# Reading a nanobody interface on a YCII-related domain

A glutamate sits on a strand of the target, directly before a leucine and a valine, putting a negative charge beside a greasy stretch of surface. The target is a YCII-related domain-containing protein from Mucilaginibacter, and the binder is a nanobody.

Target sequence: MIHASAYKDPHHVMLFFEEITNAANHQQCLTDRVGYYEELKSNGKVVISGNFWNQDKNFVIVSVSNDDELLHIIENDPAIKQNVLELVKAMPF

Starting nanobody: QVQLQESGGGLVQPGGSLRLSCAASGFTFIFNRMYWVRQAPEKGLEWVSTISAVRGTTYYKESVKGRFTVSRDNAKNTLYLQMNSLKPEDAAQYYCATDFGRESVELLDYRGQGTQVTVSS

Predicted starting complex, target first:
Amino acid sequence: MIHASAYKDPHHVMLFFEEITNAANHQQCLTDRVGYYEELKSNGKVVISGNFWNQDKNFVIVSVSNDDELLHIIENDPAIKQNVLELVKAMPF
Amino acid sequence: QVQLQESGGGLVQPGGSLRLSCAASGFTFIFNRMYWVRQAPEKGLEWVSTISAVRGTTYYKESVKGRFTVSRDNAKNTLYLQMNSLKPEDAAQYYCATDFGRESVELLDYRGQGTQVTVSS
């Protein structure tokens, strides 16, 4: 039940990711990604992350103030940069 | 309210070109993966092309590779499909689509009303 409609103050966005079929460097990239989001979590930018157990899909919930901040987080995700994962959708809540 | 509106269809001769547009509203366009799909009479819905969120990585059905180009203008919340070297088998109602409401990426939750592409000599 997601109700967010505007970016004025910090708010939560759920990011849905999917693995790209036959991506190279999959294991090392996902290891680097863990570190990336742990650092963001220590800085208050990531609330939680997890996997959808049965679908090769995962999510990250972030706390951001605007679309530019959100874009920055996504663009610097090691799995996005290396074409291991792609973003399916972002759902503000 | 999510809304998708296709335009740019029409009648062309084989070998001709058309550019389809899809105006999107009600969601943050850049952060959502977008699709082109089509449906010919008495046929099921057929995937044509995908363009990823943020990075804009493109994917195509094999039969349209080299002839069709999907693109997006994130500043205008608009998705495009440039169709060149059109063939009679490309004639169909074309829809843009996106995913909402579930974590599954195999579901196309929303599509517009479509725009008709007719190829005849």
């Amino acid at each position: 039940m997601i109700h967010a409609s505007a970016y004025k103050d910090p708010h939560h966005v759920m990011l849905f990711f999917e693995e790209i079929t036959n991506a190279a460097n999959h294991q090392q990239c996902l290891t680097d990604r863990v570190g990336y989001y742990e650092e963001l979590k220590s800085n208050g930018k990531v609330v939680i992350s997890g996997n959808f157990w049965n679908q090769d899909k995962n999510f990250v919930i972030v706390s951001v103030s605007n679309d530019d901040e959100l874009l920055h987080i996504i663009e610097n995700d090691p799995a996005i940069k290396q074409n291991v994962l792609e973003l399916v959708k972002a759902m503000p809540f | 309210q999510v809304q998708l509106q296709e335009s740019g269809g029409g009648l062309v001769q084989p070998g001709g070109s058309l550019r389809l547009s899809c105006a999107a509203s009600g969601f943050t366009f850049i952060f959502n993966r977008m699709y082109w799909v089509r449906q010919a009479p008495e046929k099921g819905l057929e995937w044509v092309s995908t363009i990823s969120a943020v990075r804009g990585t493109t994917y195509y059905k094999e039969s349209v590779k080299g002839r069709f180009t999907v693109s997006r203008d994130n500043a205008k919340n608009t998705l495009y499909l440039q169709m060149n070297s059109l063939k009679p088998e490309d004639a169909a109602q074309y829809y843009c689509a996106t995913d909402f409401g579930r974590e599954s990426v195999e579901l196309l939750d929303y599509r517009g009303q479509g725009t008709q592409v007719t190829v005849s000599s």

Every structure and binding outcome here is a computer prediction, not a measurement. Numbering runs sequentially along each chain rather than by an antibody scheme. Each mutant is compared with the parent sequence, the best design so far.

## T57V/D99G

Q: Binder Thr57 in CDR2 grazes target Asn83, and binder Asp99 in CDR3 rests on target Val88. Does T57V/D99G leave predicted binding better or worse?

A: Better, and both mutations carry forward. Val57 meets target Ile20, Gly99 makes little contact, and the pose shifts, adding a backbone hydrogen bond between binder Ala53 and target Leu87. Either mutation could be responsible.

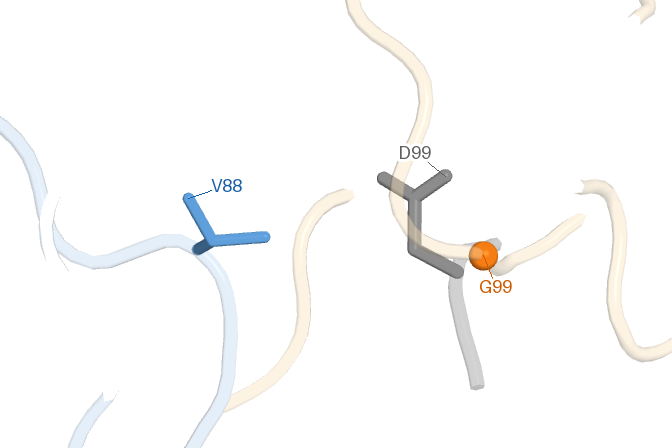
D99G beside target Val88, with the old side chain gray, the new residue orange and the target blue. Throughout, dashed lines are the polar contacts of just the one model drawn; the text follows the consensus of the predictions, so the two can differ.

## F31Y/Y59R

Q: Binder Phe31 in CDR1 lies against target Asp67, Leu70, Leu71, Ile74 and Ala90, while binder Tyr59 in CDR2 hydrogen-bonds to target Glu86. Is F31Y/Y59R predicted to strengthen or weaken binding?

A: Predicted to weaken it. Arg59 forms a salt bridge with Glu86, but Tyr31 loses Asp67. A hydroxyl may suit this largely nonpolar patch poorly, though neither mutation is tested alone.

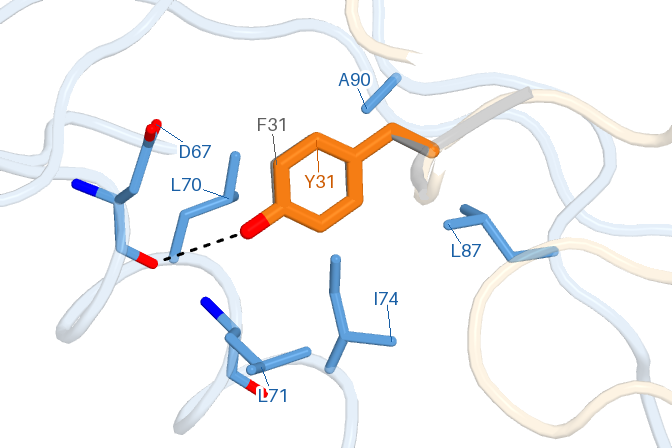
F31Y among target Leu70, Leu71, Ile74 and Ala90.

## R55K/V57T/Y59V

Q: In the binder's CDR2, Arg55 contacts target Ile80, Lys81 and Asn83, Val57 touches target Ile20, and Tyr59 bonds to target Glu86. Is R55K/V57T/Y59V bad news for predicted binding?

A: No, it's good news, and this becomes the parent sequence. Lys55 keeps the hydrogen bonds to Asn83 and the Ile80 backbone, while Thr57 and Val59 make no lasting contact. Binder Phe100 gains target Lys57, but the contacts, mostly losses, do not explain the improvement.

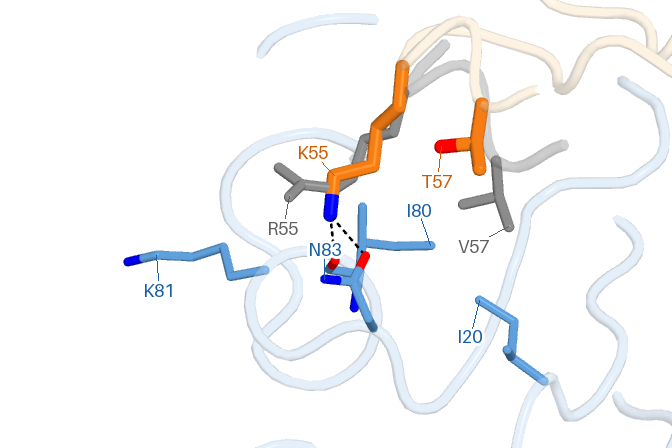
R55K/V57T with target Ile20, Ile80, Lys81 and Asn83.

## N32Y/S52Y/K55W

Q: Binder Asn32 (CDR1) touches target Lys89, binder Ser52 (CDR2) touches target Glu86, and binder Lys55 bonds to target Ile80 and Asn83. Is N32Y/S52Y/K55W expected to bind less or more avidly?

A: Less avidly, by prediction. Tyr32 adds a hydrogen bond to the target's Ala90 backbone, and Tyr52 stays against Glu86. Trp55 leans on target Ile80 and Lys81 without either of lysine's hydrogen bonds. That loss, or the bulk at 52, may be the cost.

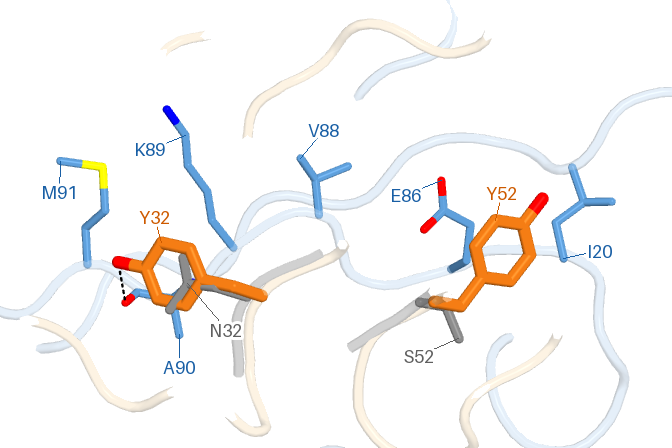
N32Y/S52Y near target Glu86, Lys89 and Ala90.

## N32Y

Q: Binder Asn32 touches only target Lys89. Does N32Y alone strengthen the binder's modelled hold?

A: Yes, it strengthens predicted binding and is kept. Tyr32 lies across target Lys89 and Ala90 and hydrogen-bonds to the Ala90 backbone, plausibly anchoring CDR1 to this strand, although binder Phe31 loses its own bond there. The previous setback therefore probably comes from S52Y, K55W or both.

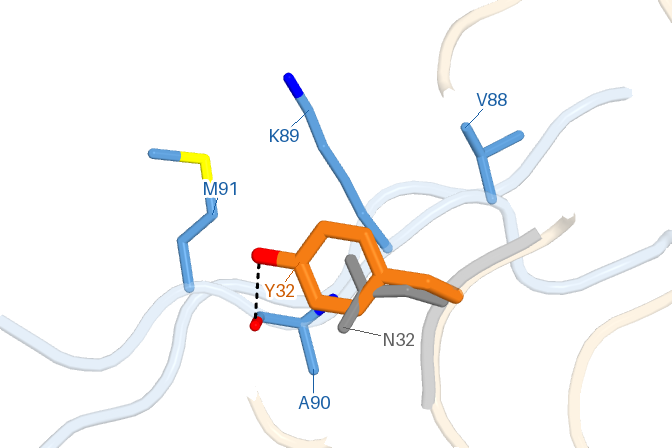
N32Y along target Val88, Lys89, Ala90 and Met91.

## F31P

Q: Binder Phe31 nestles between the target's helical Asp67, Leu70, Leu71 and Ile74 and its strand residues Leu87 and Ala90. Does F31P leave predicted binding intact?

A: No, it impairs it severely, and no reliable bound arrangement emerges. Proline probably cannot fill the space the phenyl ring occupies, and it may also distort the loop.

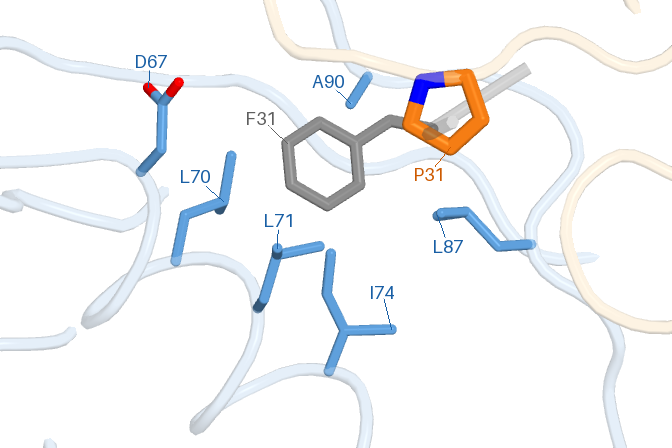
F31P with target Leu70, Leu71, Ile74 and Leu87.

## F31W/T57I/G101R

Q: Binder Phe31 fills that pocket, binder Thr57 brushes target Glu86, and the backbone of binder Gly101 (CDR3) bonds to target Glu18. Does F31W/T57I/G101R leave computed binding better or worse?

A: Far worse. Trp31 keeps most pocket contacts but loses target Leu87, and Ile57 only skims the surface. Arg101 gives up the Glu18 bond and brings positive charge near target Lys57. Repulsion and an oversized ring are both plausible causes.

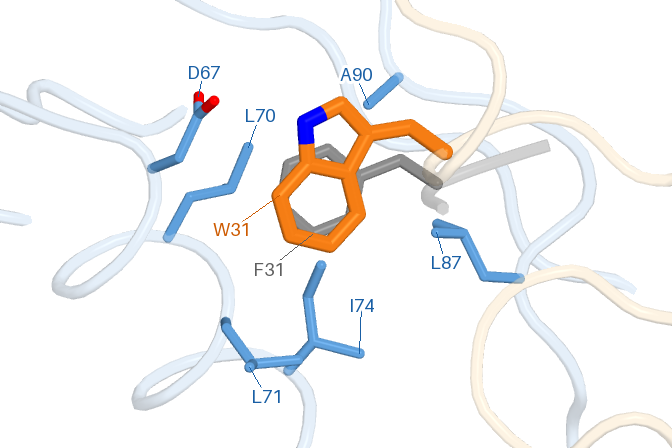
F31W among target Leu70, Ile74, Leu87 and Ala90.

## T28N/R102P

Q: Binder Thr28 (CDR1) scarcely reaches target Asp67, while binder Arg102 (CDR3) touches target Ile20 and forms a salt bridge with target Glu86. Is T28N/R102P predicted to strengthen or weaken binding?

A: Predicted to weaken it. Asn28 gains a hydrogen bond to Asp67, but Pro102 has no stable partner, and binder Gly101 releases target Glu18. The losses in CDR3 probably outweigh the new bond.

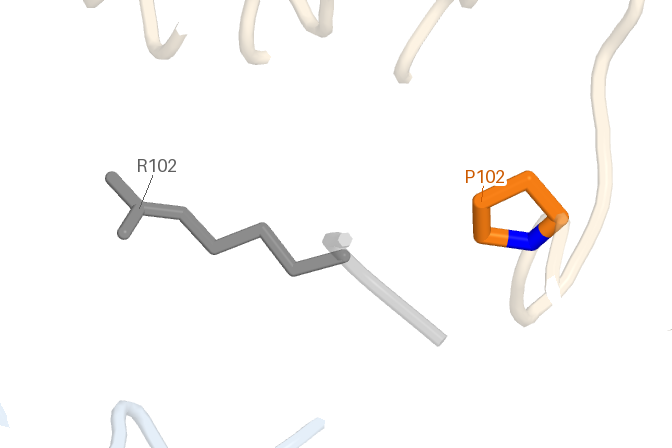
R102P, with the earlier binder laid onto the mutant's pose.

## Y32F/R33N

Q: Binder Tyr32 bonds to the target's Ala90 backbone. Its neighbor Arg33 forms salt bridges with target Glu18 and Glu86 and pairs backbones with target Val88. Is Y32F/R33N bad news for predicted binding?

A: Yes, very bad news. Phe32 still lies on the strand but lacks the hydrogen bond. Asn33 keeps the backbone pairing and loses both salt bridges. Lost charge pairing is a likely cause, though the missing hydroxyl may contribute.

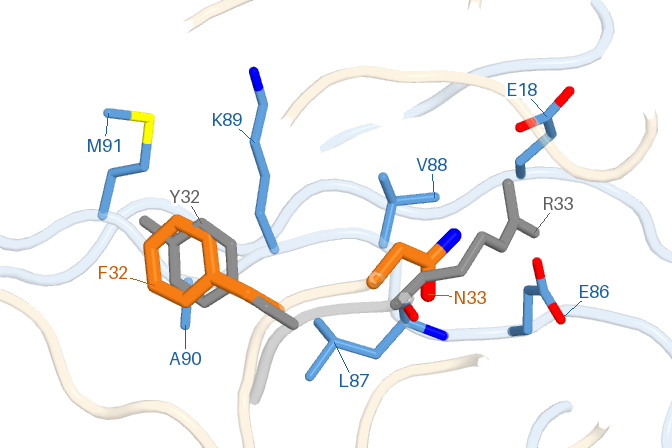
Y32F/R33N with target Glu18, Glu86, Val88 and Ala90.

## K55R

Q: Binder Lys55 rests on target Ile80 and hydrogen-bonds to target Asn83 and the backbones of Ile80 and Lys81. Is K55R expected to bind less or more avidly?

A: About equally avidly in the prediction, so Lys55 stays. Arg55 retains the bonds to Ile80 and Asn83, suggesting that either long, positive hydrogen-bond donor serves at this helix end.

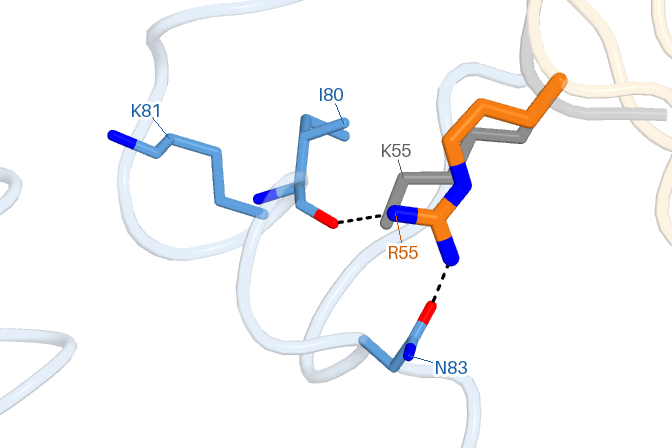
K55R beside target Ile80, Lys81 and Asn83.

## F31H/F100I

Q: Binder Phe31 occupies the nonpolar pocket, and binder Phe100 (CDR3) contacts target Phe16, Glu18, Lys57, Val88 and Lys89. Does F31H/F100I strengthen the modelled hold?

A: No, predicted binding gets much weaker, and the binder cannot be placed with confidence. Histidine is more polar and isoleucine lacks a broad ring, so packing may suffer at either site.

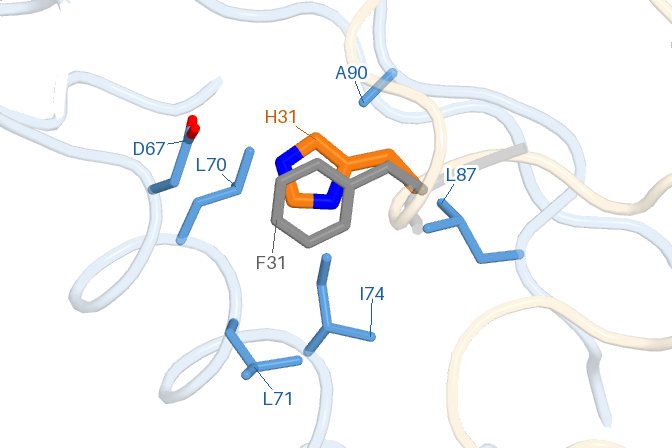
F31H laid onto the parent pose, near target Leu70, Ile74 and Leu87.

## Y32Q/F100W

Q: Binder Tyr32 covers target Lys89 and Ala90, while binder Phe100 covers the patch around target Phe16. Does Y32Q/F100W leave predicted binding intact?

A: Yes, essentially untouched, and the parent sequence stays. Gln32 hydrogen-bonds to the target backbone at Val88, and Trp100 keeps the patch apart from Lys89. Each may substitute adequately, or a gain may mask a loss.

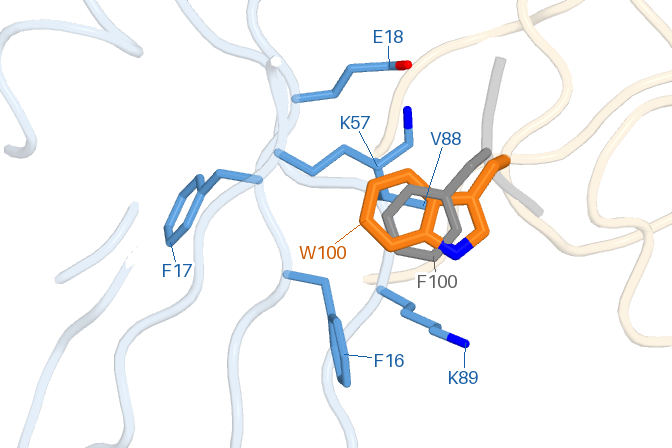
F100W with target Phe16, Glu18, Lys57 and Val88.

## F31K/Y32F/K55F

Q: On the binder, Phe31 sits in the pocket, Tyr32 bonds to target Ala90, and Lys55 bonds to target Ile80, Lys81 and Asn83. Does F31K/Y32F/K55F leave computed binding better or worse?

A: Far worse, with no trustworthy complex to inspect. Burying a charge among leucines is probably costly, and both new phenylalanines lack side-chain hydrogen-bond donors. These effects cannot be separated.

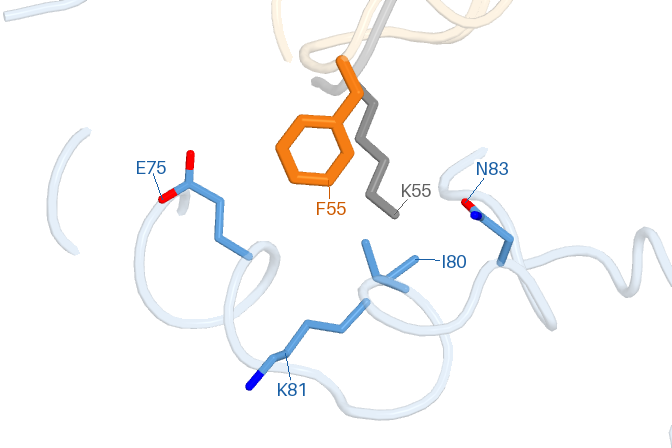
K55F laid onto the parent pose, near target Glu75, Ile80, Lys81 and Asn83.

## F31D/Y32N/S52K

Q: Binder Phe31 contacts the pocket's leucines, binder Tyr32 lies on target Lys89 and Ala90, and binder Ser52 touches target Glu86. Is F31D/Y32N/S52K predicted to strengthen or weaken binding?

A: Predicted to weaken it greatly, leaving the pose uncertain. Short, charged aspartate likely fits the pocket badly, and Y32N undoes an earlier gain. Any attraction between Lys52 and Glu86 appears insufficient to compensate.

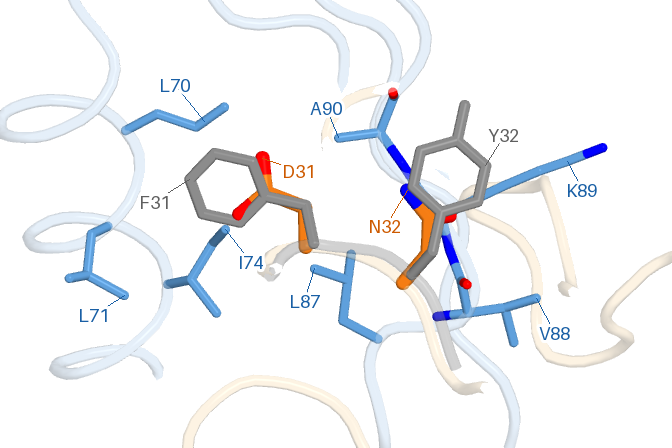
F31D/Y32N laid onto the parent pose, near target Leu70, Ile74, Lys89 and Ala90.

## R33F/R102K

Q: Binder Arg33 pairs with target Glu18 and Glu86, and binder Arg102 also pairs with Glu86. Is R33F/R102K bad news for predicted binding?

A: Yes, by a wide margin. Phe33 lies along target Glu86, Leu87 and Val88 with its backbone bond intact, and Lys102 touches Glu18, but neither forms a salt bridge. As with Y32F/R33N, backbone pairing and packing seem unable to replace charge pairing.

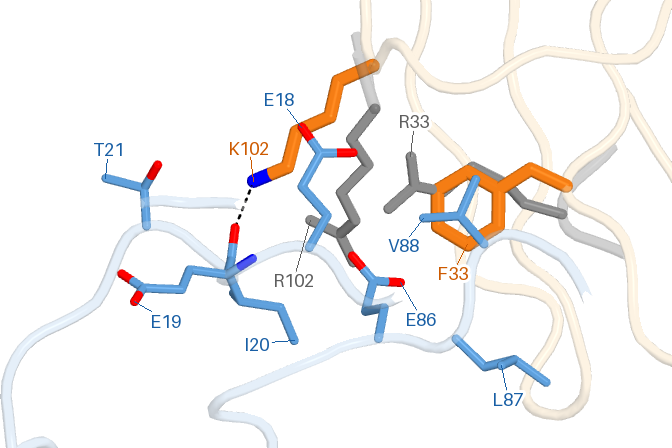
R33F/R102K with target Glu18, Ile20, Glu86 and Val88.

## Y32N/K55R

Q: Binder Tyr32 bonds to the target's Ala90 backbone, and binder Lys55 to target Ile80, Lys81 and Asn83. Is Y32N/K55R expected to bind less or more avidly?

A: Much less avidly, by prediction. Arg55 keeps those hydrogen bonds, but Asn32 touches only target Lys89, and binder Arg102 loses packing against target Ile20 and Glu86. Since K55R alone is about neutral, losing tyrosine is the likelier cause.

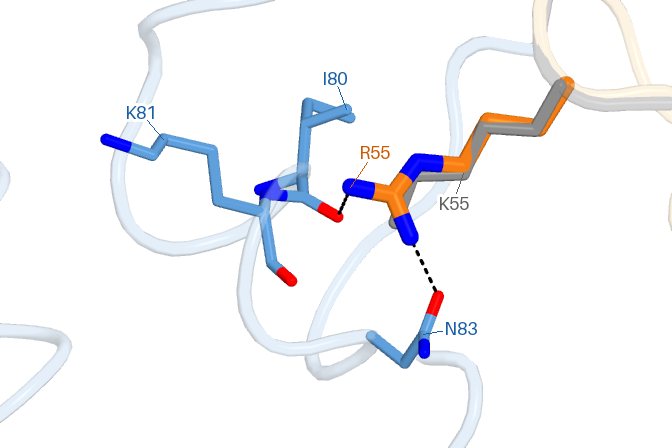
K55R with target Ile80, Lys81 and Asn83.

## F31N

Q: Binder Phe31 touches target Asp67, Leu70, Leu71, Ile74, Leu87 and Ala90. Does F31N strengthen the modelled hold?

A: No, predicted binding gets far weaker, and no convincing pose forms. This single mutation isolates position 31 without proline's backbone constraint, suggesting that the pocket needs a sizeable nonpolar side chain.

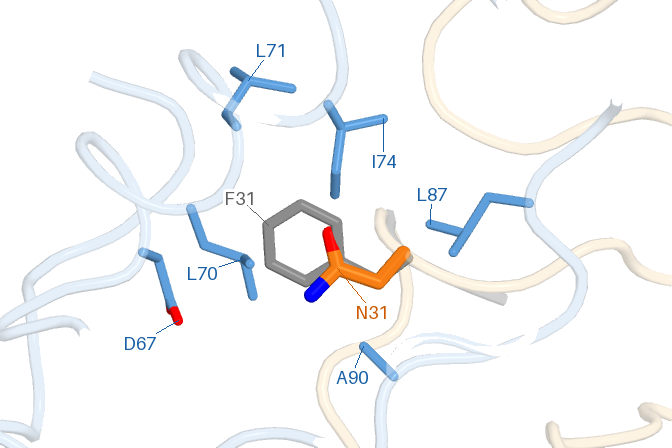
F31N laid onto the parent pose, among target Leu70, Leu71, Ile74 and Leu87.

## N32Y/R55K/Y59V/D99G

The best design overall is the parent sequence established by N32Y. It differs from the start by N32Y/R55K/Y59V/D99G, with position 57 back at threonine. It is predicted to bind far better than the start, and its interface is modelled with confidence.

Final sequence: QVQLQESGGGLVQPGGSLRLSCAASGFTFIFYRMYWVRQAPEKGLEWVSTISAVKGTTVYKESVKGRFTVSRDNAKNTLYLQMNSLKPEDAAQYYCATGFGRESVELLDYRGQGTQVTVSS

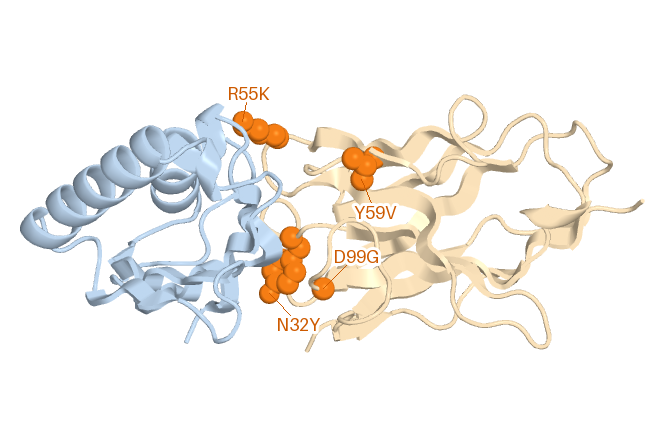
The whole final complex, with the target pale blue, the binder pale orange and side chains that differ from the start as orange spheres.

## What this target wants

The predictions favor a binder anchored through CDR1. Binder Phe31 fills the nonpolar pocket between the target's helix and strand. Binder Tyr32 lies on that strand and hydrogen-bonds to its backbone, while binder Arg33 pairs with target Glu18 and Glu86.

Around this core, they favor lysine or arginine at binder position 55, donating hydrogen bonds near target Ile80. Evidence from combined mutations also points to glycine at binder positions 99 and 101, an aromatic ring at 100 and arginine at 102. Glutamine at 32 is tolerated alongside tryptophan at 100.

The predictions argue most directly against proline or asparagine at binder position 31 and asparagine at 32. With less certainty, they discourage charged residues or other rings at 31, removing Arg33, bulky aromatics at 52 and 55 together, proline at 102, and positive charge beside target Lys57.